# Designing a minibinder against a Percomorphaceae pyrin domain-containing protein

An aspartate juts from a helix of the pyrin domain-containing protein of Percomorphaceae, marking a largely helical site that mixes charged and nonpolar side chains. The designs below are ranked variants of a 90-residue minibinder against this site. All structures and binding effects are computed, and none is measured in a laboratory.

Target sequence: MTTFTEVLLQTLEDLGDDDFKKFKWYLWQKGALDGFPEIGKSRLENADRLDTVDQMVQTYGTNTVKVTRIVLVKINQNNLPNPSESDLHRALHHRGRDWRGQ

Starting binder sequence: SAAEAAADAGEPPEEREARRRIRLELAIIRLEGLEIRLRSPDQVRELERAYEEFRRRFADDPEMVEILRRRKGEAMAEARRRLAEIEAAQ

The two are predicted to dock like this:
Amino acid sequence: MTTFTEVLLQTLEDLGDDDFKKFKWYLWQKGALDGFPEIGKSRLENADRLDTVDQMVQTYGTNTVKVTRIVLVKINQNNLPNPSESDLHRALHHRGRDWRGQ
Amino acid sequence: SAAEAAADAGEPPEEREARRRIRLELAIIRLEGLEIRLRSPDQVRELERAYEEFRRRFADDPEMVEILRRRKGEAMAEARRRLAEIEAAQ
């Protein structure tokens, strides 16, 4: 249990501050976690990365890694580029889908 | 990290394997995030550095290193193609 906690902490430390804010944001969004319960905003809004891991372990137990995966995937989906969307959107649709193992 | 290495030394093989697979899975999700943001030569270099950092973290696991090496080859080739298309459209 403690070793998985350290892996999760390293994962959150690899996130930049903007992505970490998004990570916490998804944790308190009702309905965002594939049926897992949200963590109250008051417990997370001022939480650092270690506090956030502790809150996740307390809330999700053995499912903590699964929830971590869900949130990281959602962060990636929301970080899709937007400038010159017609050109870049076209490129991502043709290359990203092939690239993702289709 | 030193803490992860110490935990590995006292851990049953089954738990060590599960933890290593989780570390790889989370690393791949992070790498995918860098791949989808890529728009410039600097970001191609950043992606390459990220692959090398994760390879170094898994250096004690040859199977995971090989998975990352293979994935890096495919990801870097696609990243260079996409960058060339973006630059040609400018």

Binder helix 2 supplies most of the starting interface. Its I22, L26 and I29 lie against the target, while E25 pairs with target R69, and R30 and R37 with target D19. From helix 3, R57 reaches the aspartate, target D14. Each design is compared with the parent sequence, the best one up to that point. Residues belong to the binder unless assigned to the target.

## E4→N/E35→I/E78→K

None of these three glutamates makes a lasting contact with the target. Replacing them is expected to reduce affinity. The new residues make none either, but binder E53 now lies near target D14, where like charges may repel.

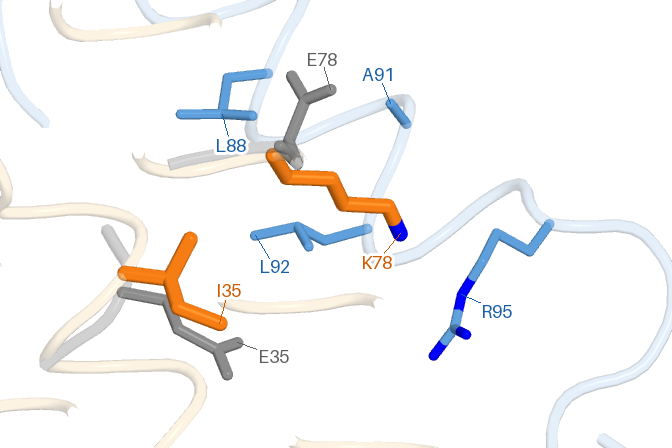
E78→K and E35→I near target L88, L92 and R95, with old side chains gray, new ones orange and target residues blue. The close-ups each come from a single predicted structure, whose polar contacts are dashed; the description keeps to bonds found in a majority of the models.

## I29→L/L38→A/I86→L

I29 rests against target R69 and L72 and forms a backbone hydrogen bond to target N76, while L38 and I86 lack steady partners. Predicted binding is essentially unchanged. The binder adopts a different pose, with L29 against target L8, T11 and T68 and L86 against target P81, perhaps trading one set of contacts for a comparable one. The parent sequence stays.

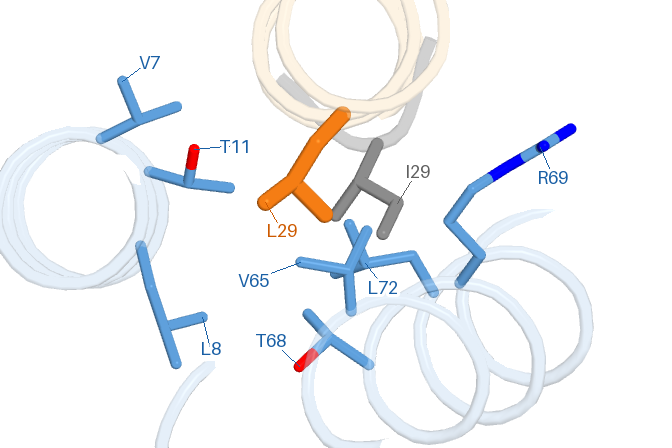
I29→L among target L8, T11, T68, R69 and L72.

## E25→D/E32→K/E74→H

E25 lies along target R69 in a salt bridge, E32 grazes target N76, and E74 has no regular contact. This design scores far below the parent sequence and cannot be placed reliably on the target. Aspartate keeps the charge but is one carbon shorter, so it may reach the arginine poorly, although the other mutations could contribute.

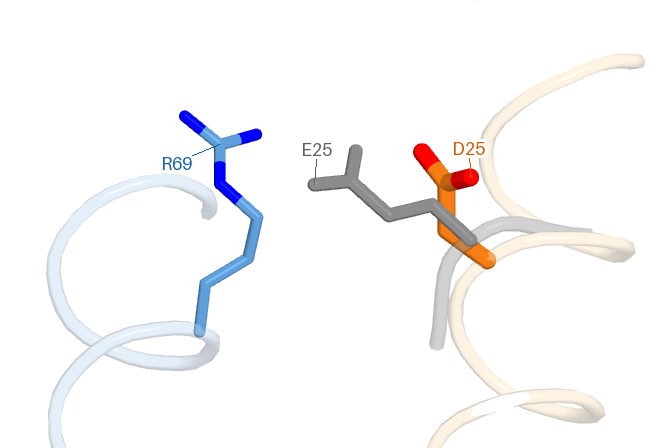
E25→D beside target R69, overlaid on the parent pose.

## A18→V/E25→R/I29→T

In helix 2, A18 has no steady partner, whereas E25 and I29 both meet target R69. The mutations are predicted to diminish binding sharply, and no dependable pose emerges. Plausibly, R25 repels the target arginine while threonine removes nonpolar surface beside it.

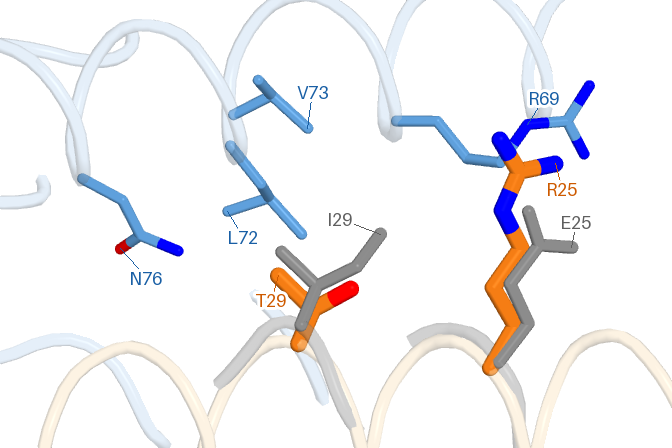
I29→T and E25→R overlaid on the parent pose, near target R69, L72 and N76.

## I29→F/R30→Q/R39→E

I29 covers target R69 and L72, R30 pairs with target D19, and loop residue R39 leans on target P81. A large loss of affinity is expected. The binding geometry is uncertain, but glutamine cannot preserve the salt bridge and phenylalanine may be too bulky for its place.

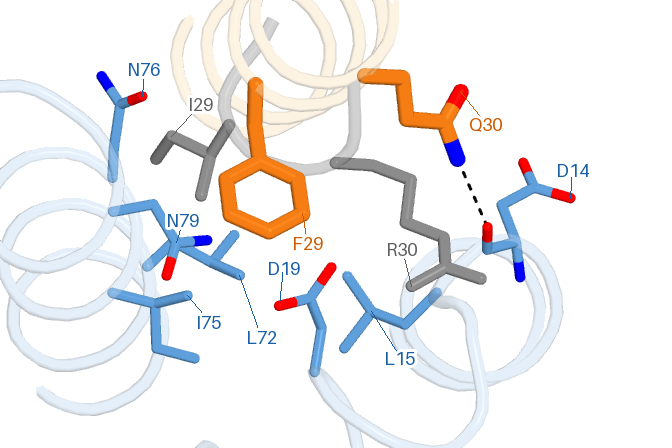
I29→F and R30→Q with target D14, D19, L72 and N76.

## R23→A/E35→R/R39→L

R23 and R39 lie against target V7 and P81, respectively, and E35 has no lasting contact. The variant scores well below the parent sequence, with no trustworthy pose. Losing two long arginine side chains may remove support at separate points along the interface.

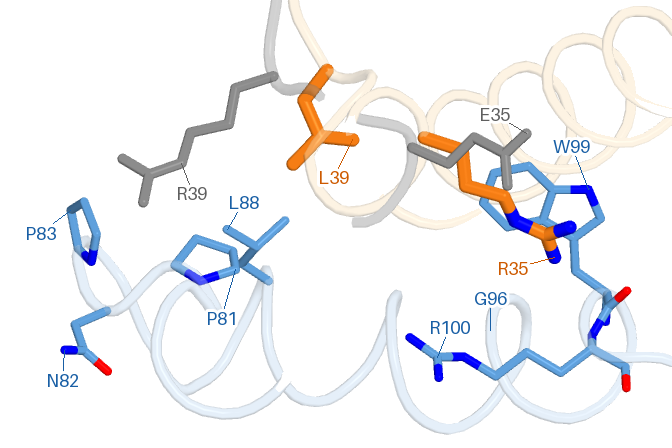
R39→L and E35→R overlaid on the parent pose, near target P81, N82 and W99.

## E25→R/I29→V/G33→L

E25 and I29 share target R69, and G33 just reaches target N76. These mutations are expected to reduce affinity greatly, and the complex is poorly defined. Charge reversal at position 25 is again a suspect, though it cannot be separated from the smaller valine or the added bulk of leucine.

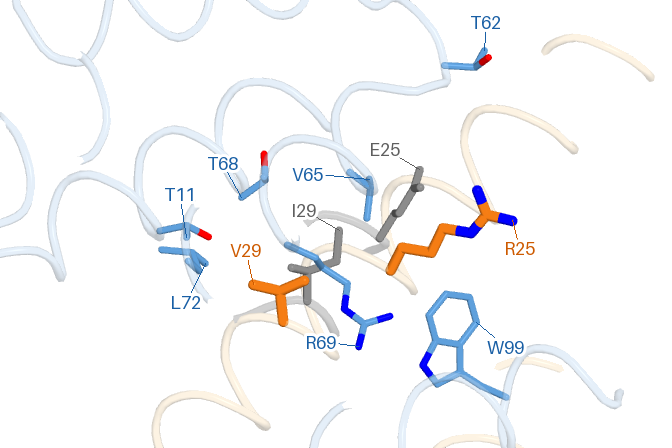
I29→V and E25→R near target V65, T68, R69 and L72.

## A18→R/I36→K/I86→L

Of these three residues, only I36 steadily touches the target, at its N76 and L80. The combination is predicted to boost binding and becomes the parent sequence. R18 brushes target F4, K36 retains target L80, and L86 has no steady partner. These modest contacts do not clearly explain the gain.

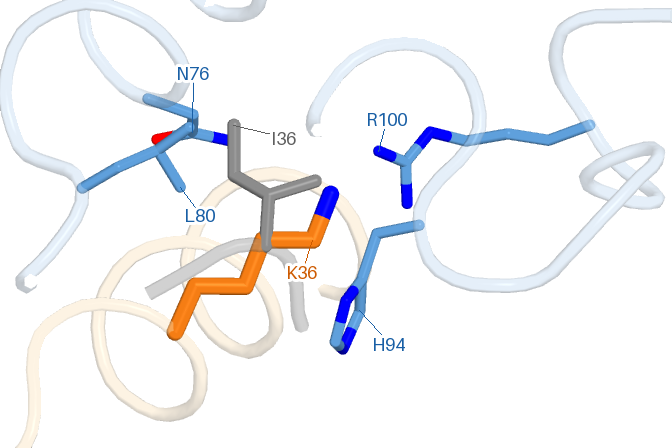
I36→K near target N76 and L80.

## R18→Y/R30→N/F54→I

R18 and F54 lightly touch target F4 and D14, respectively. R30 engages three target residues, hydrogen-bonding to the D14 backbone, lying on L15 and pairing with D19. The design scores far below the parent sequence. In a shifted pose, Y18 meets target F4, W99 and R100, but I54 has no steady contact and N30 only skims target D14 and L15. The short, neutral asparagine probably cannot replace the arginine's network.

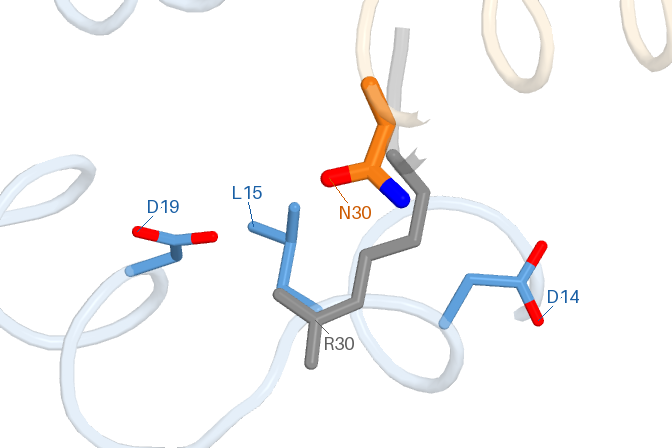
R30→N beside target D14, L15 and D19.

## E53→K

E53, in helix 3, has no persistent target contact. Reversing its charge is expected to enhance affinity greatly, and the mutation is carried forward. K53 forms a salt bridge with target D14, and the pose adjusts so that binder F54 settles against the same aspartate. As the only mutation, it earns the credit, probably because it replaces a like charge near an acidic patch with a complementary one.

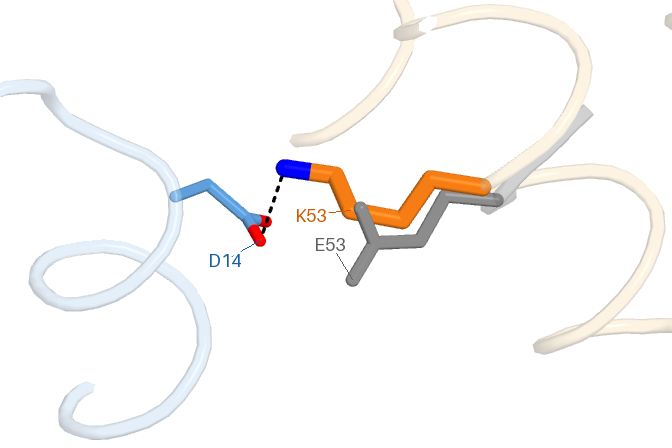
E53→K beside target D14.

## R18→E/G33→L/R39→E

R18 now rests on target F4, G33 grazes target N76, and R39 lies on target P81. Predicted binding falls steeply. L33 gains contact with target N76, but the pose moves, both glutamates lack steady partners, and I29 loses its backbone hydrogen bond. Leucine may wedge the helix away, and the two charge reversals may add to the cost.

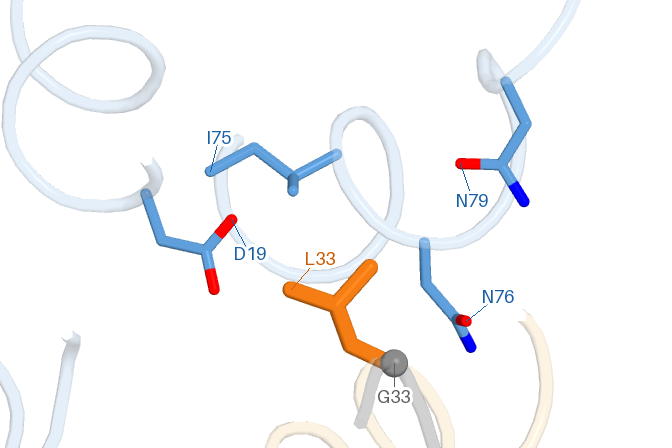
G33→L among target D19, I75, N76 and N79.

## R39→V

Here the loop arginine that leans on target P81 changes alone. The mutation is predicted to diminish binding. Valine scarcely reaches the proline, suggesting that the arginine's length, and possibly its charge, is useful here.

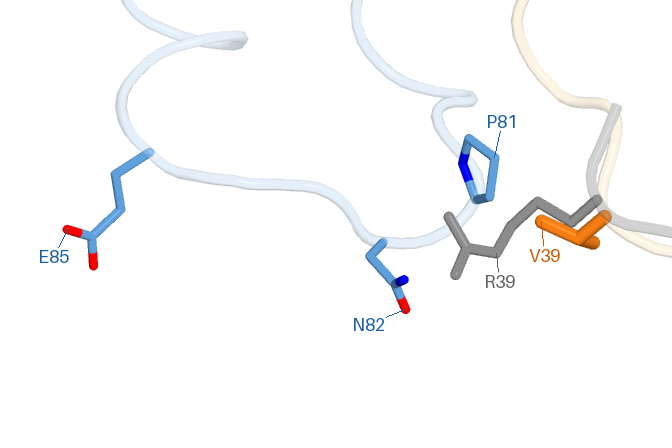
R39→V near target P81, N82 and E85.

## R30→H/R39→I/F54→H

R30 spans target D14, L15 and D19, R39 contacts target P81, and F54 lies against target D14. The result scores below the parent sequence. H30 touches target D14 without the former salt bridge or hydrogen bond, and I39 and H54 make only glancing contacts. Each smaller side chain may give up some of the fit.

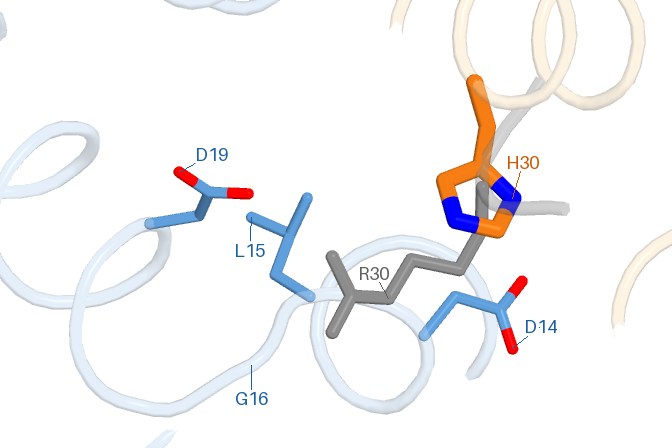
R30→H beside target D14, L15, G16 and D19.

## K36→R

K36, late in helix 2, sits against target L80. Arginine leaves expected affinity about the same, so lysine stays. R36 only brushes target N76 and L80, and binder E25 lies less closely on target R69. The position seems to accept either long, basic residue.

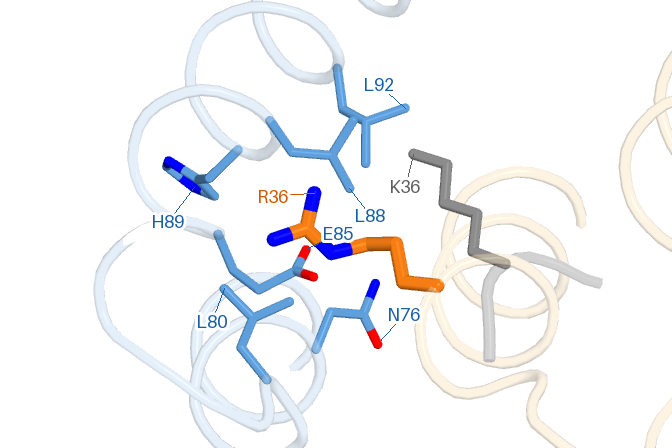
K36→R near target N76, L80 and E85.

## E4→D/E11→L/L86→I

These residues, in helix 1, a loop and helix 4, have no steady target contacts. The design scores above the parent sequence and replaces it, restoring the original I86. D4 hydrogen-bonds to target Q10, while binder R19 gains a hydrogen bond to the backbone of target T3 and leaves target V7. L11 and I86 find no lasting partners. The new polar contacts may explain the gain, but no mutation is isolated.

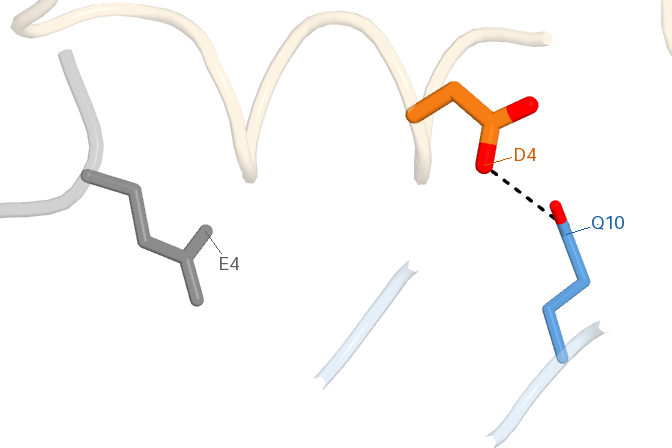
E4→D beside target Q10.

## R19→M/F54→R/R57→K

R19 engages target T3 and F4, F54 rests on target D14, and R57 lies along target Q10 while pairing with that aspartate. Together the mutations are expected to reduce affinity. M19 touches the same residues without the hydrogen bond, and K57 hydrogen-bonds to target Q10 but loses the salt bridge. Binder R54 and R30 now pair with target D14, apparently too little compensation, as R30 loses its bond to that residue's backbone and L26 leaves target T11.

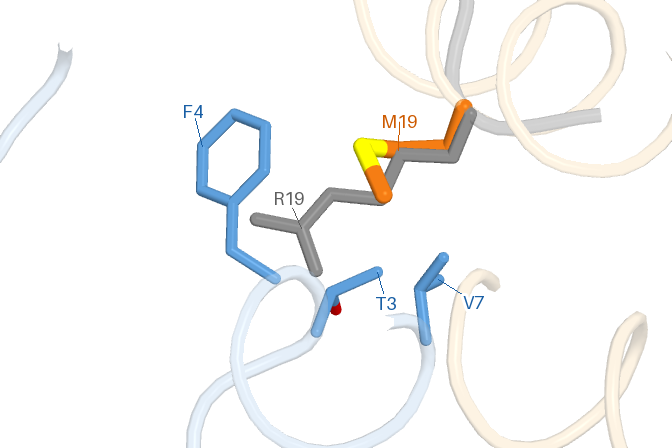
R19→M near target T3, F4 and V7.

## E15→K

E15, early in helix 2, makes only slight contact with target F4. Lysine is predicted to diminish binding severely. K15 has no steady partner, and in the shifted pose D4 loses target Q10 and F54 loses target D14. The local contact does not explain so large an effect. The glutamate may instead stabilize its own helix through nearby R18 and R19.

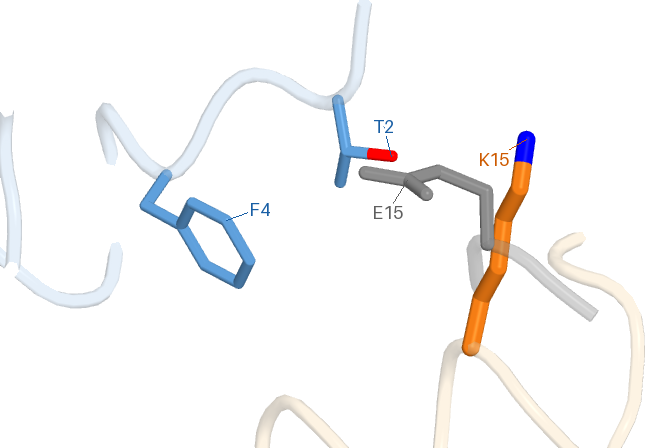
E15→K near target T2 and F4.

## L24→Q

L24 belongs to helix 2 but makes no regular target contact. The variant scores level with the parent sequence and is not kept. Q24 also lacks a partner, which probably explains the tolerance, although binder R39 regains contact with target P81.

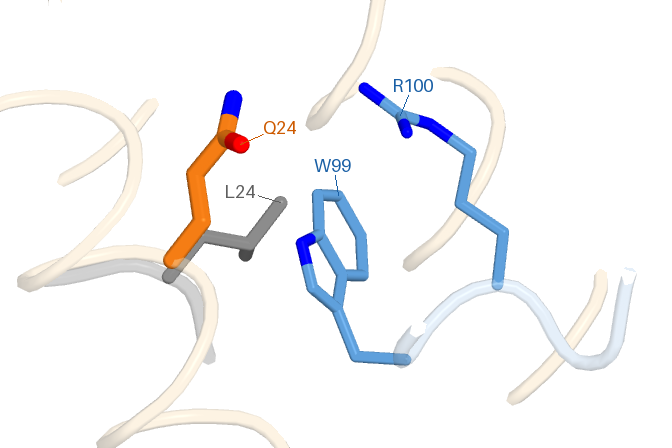
L24→Q with target W99 and R100.

## L11→E/R18→K/R57→Q

L11 has no steady contact, R18 rests on target F4, and R57 engages target Q10 and D14. Lower affinity is expected. K18 keeps target F4 and E11 grazes target T3, but Q57 offers target D14 a hydrogen bond in place of a salt bridge. The pose shifts and D4 loses target Q10, so weaker polar pairing is a plausible cause.

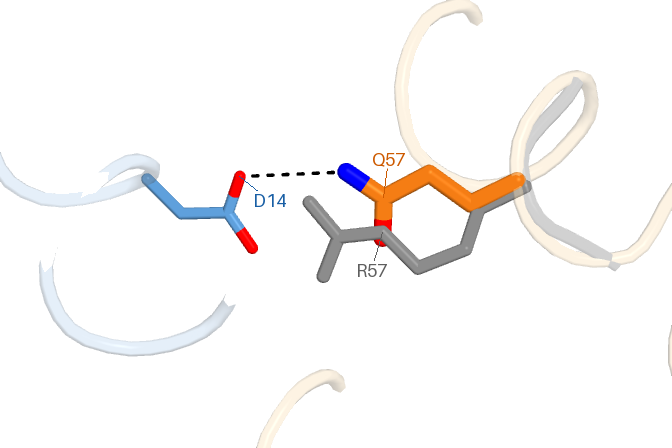
R57→Q beside target D14.

## E4→D/E11→L/A18→R/I36→K/E53→K

The best design overall carries these five mutations. It scores far above the starting binder, and its interface is modelled with confidence.

Final binder sequence: SAADAAADAGLPPEERERRRRIRLELAIIRLEGLEKRLRSPDQVRELERAYEKFRRRFADDPEMVEILRRRKGEAMAEARRRLAEIEAAQ

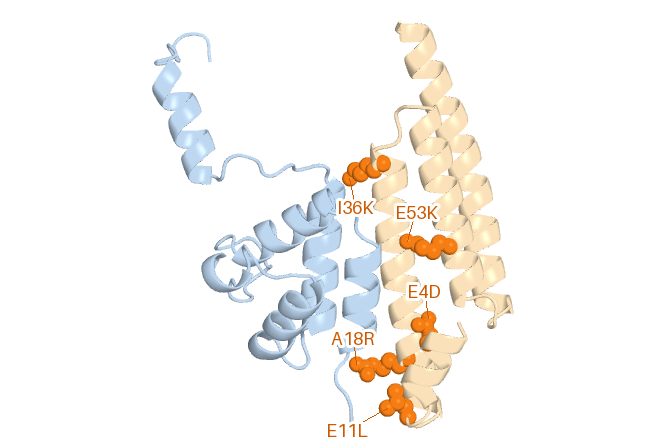
The final complex, with the target pale blue, the binder pale orange and side chains that differ from the start as orange spheres.

## What the target wants from a binder

The predictions favor long, positively charged side chains facing the target's acidic patch: K53 and R57 for target D14, and R30 and R37 for target D19. The evidence is clearest for K53, which is tested alone. Along helix 2, the best design places aliphatic I22, L26 and I29 against target F4, V65, T11 and L72, with a glutamate at position 25 for target R69. Around this core, R18 and R19 cover target F4, R23 meets target V7, F54 lies on target D14, and D4 hydrogen-bonds to target Q10.

The predictions also favor keeping E15 and R39, since lysine at 15 and valine at 39 each score below their parent sequences. Shortening or reversing the acid at 25, replacing the arginine at 30 or 57, and adding bulk at 33 all appear best avoided, although these are tested only alongside other mutations. Glutamine at 24 and arginine at 36 are predicted to be tolerated.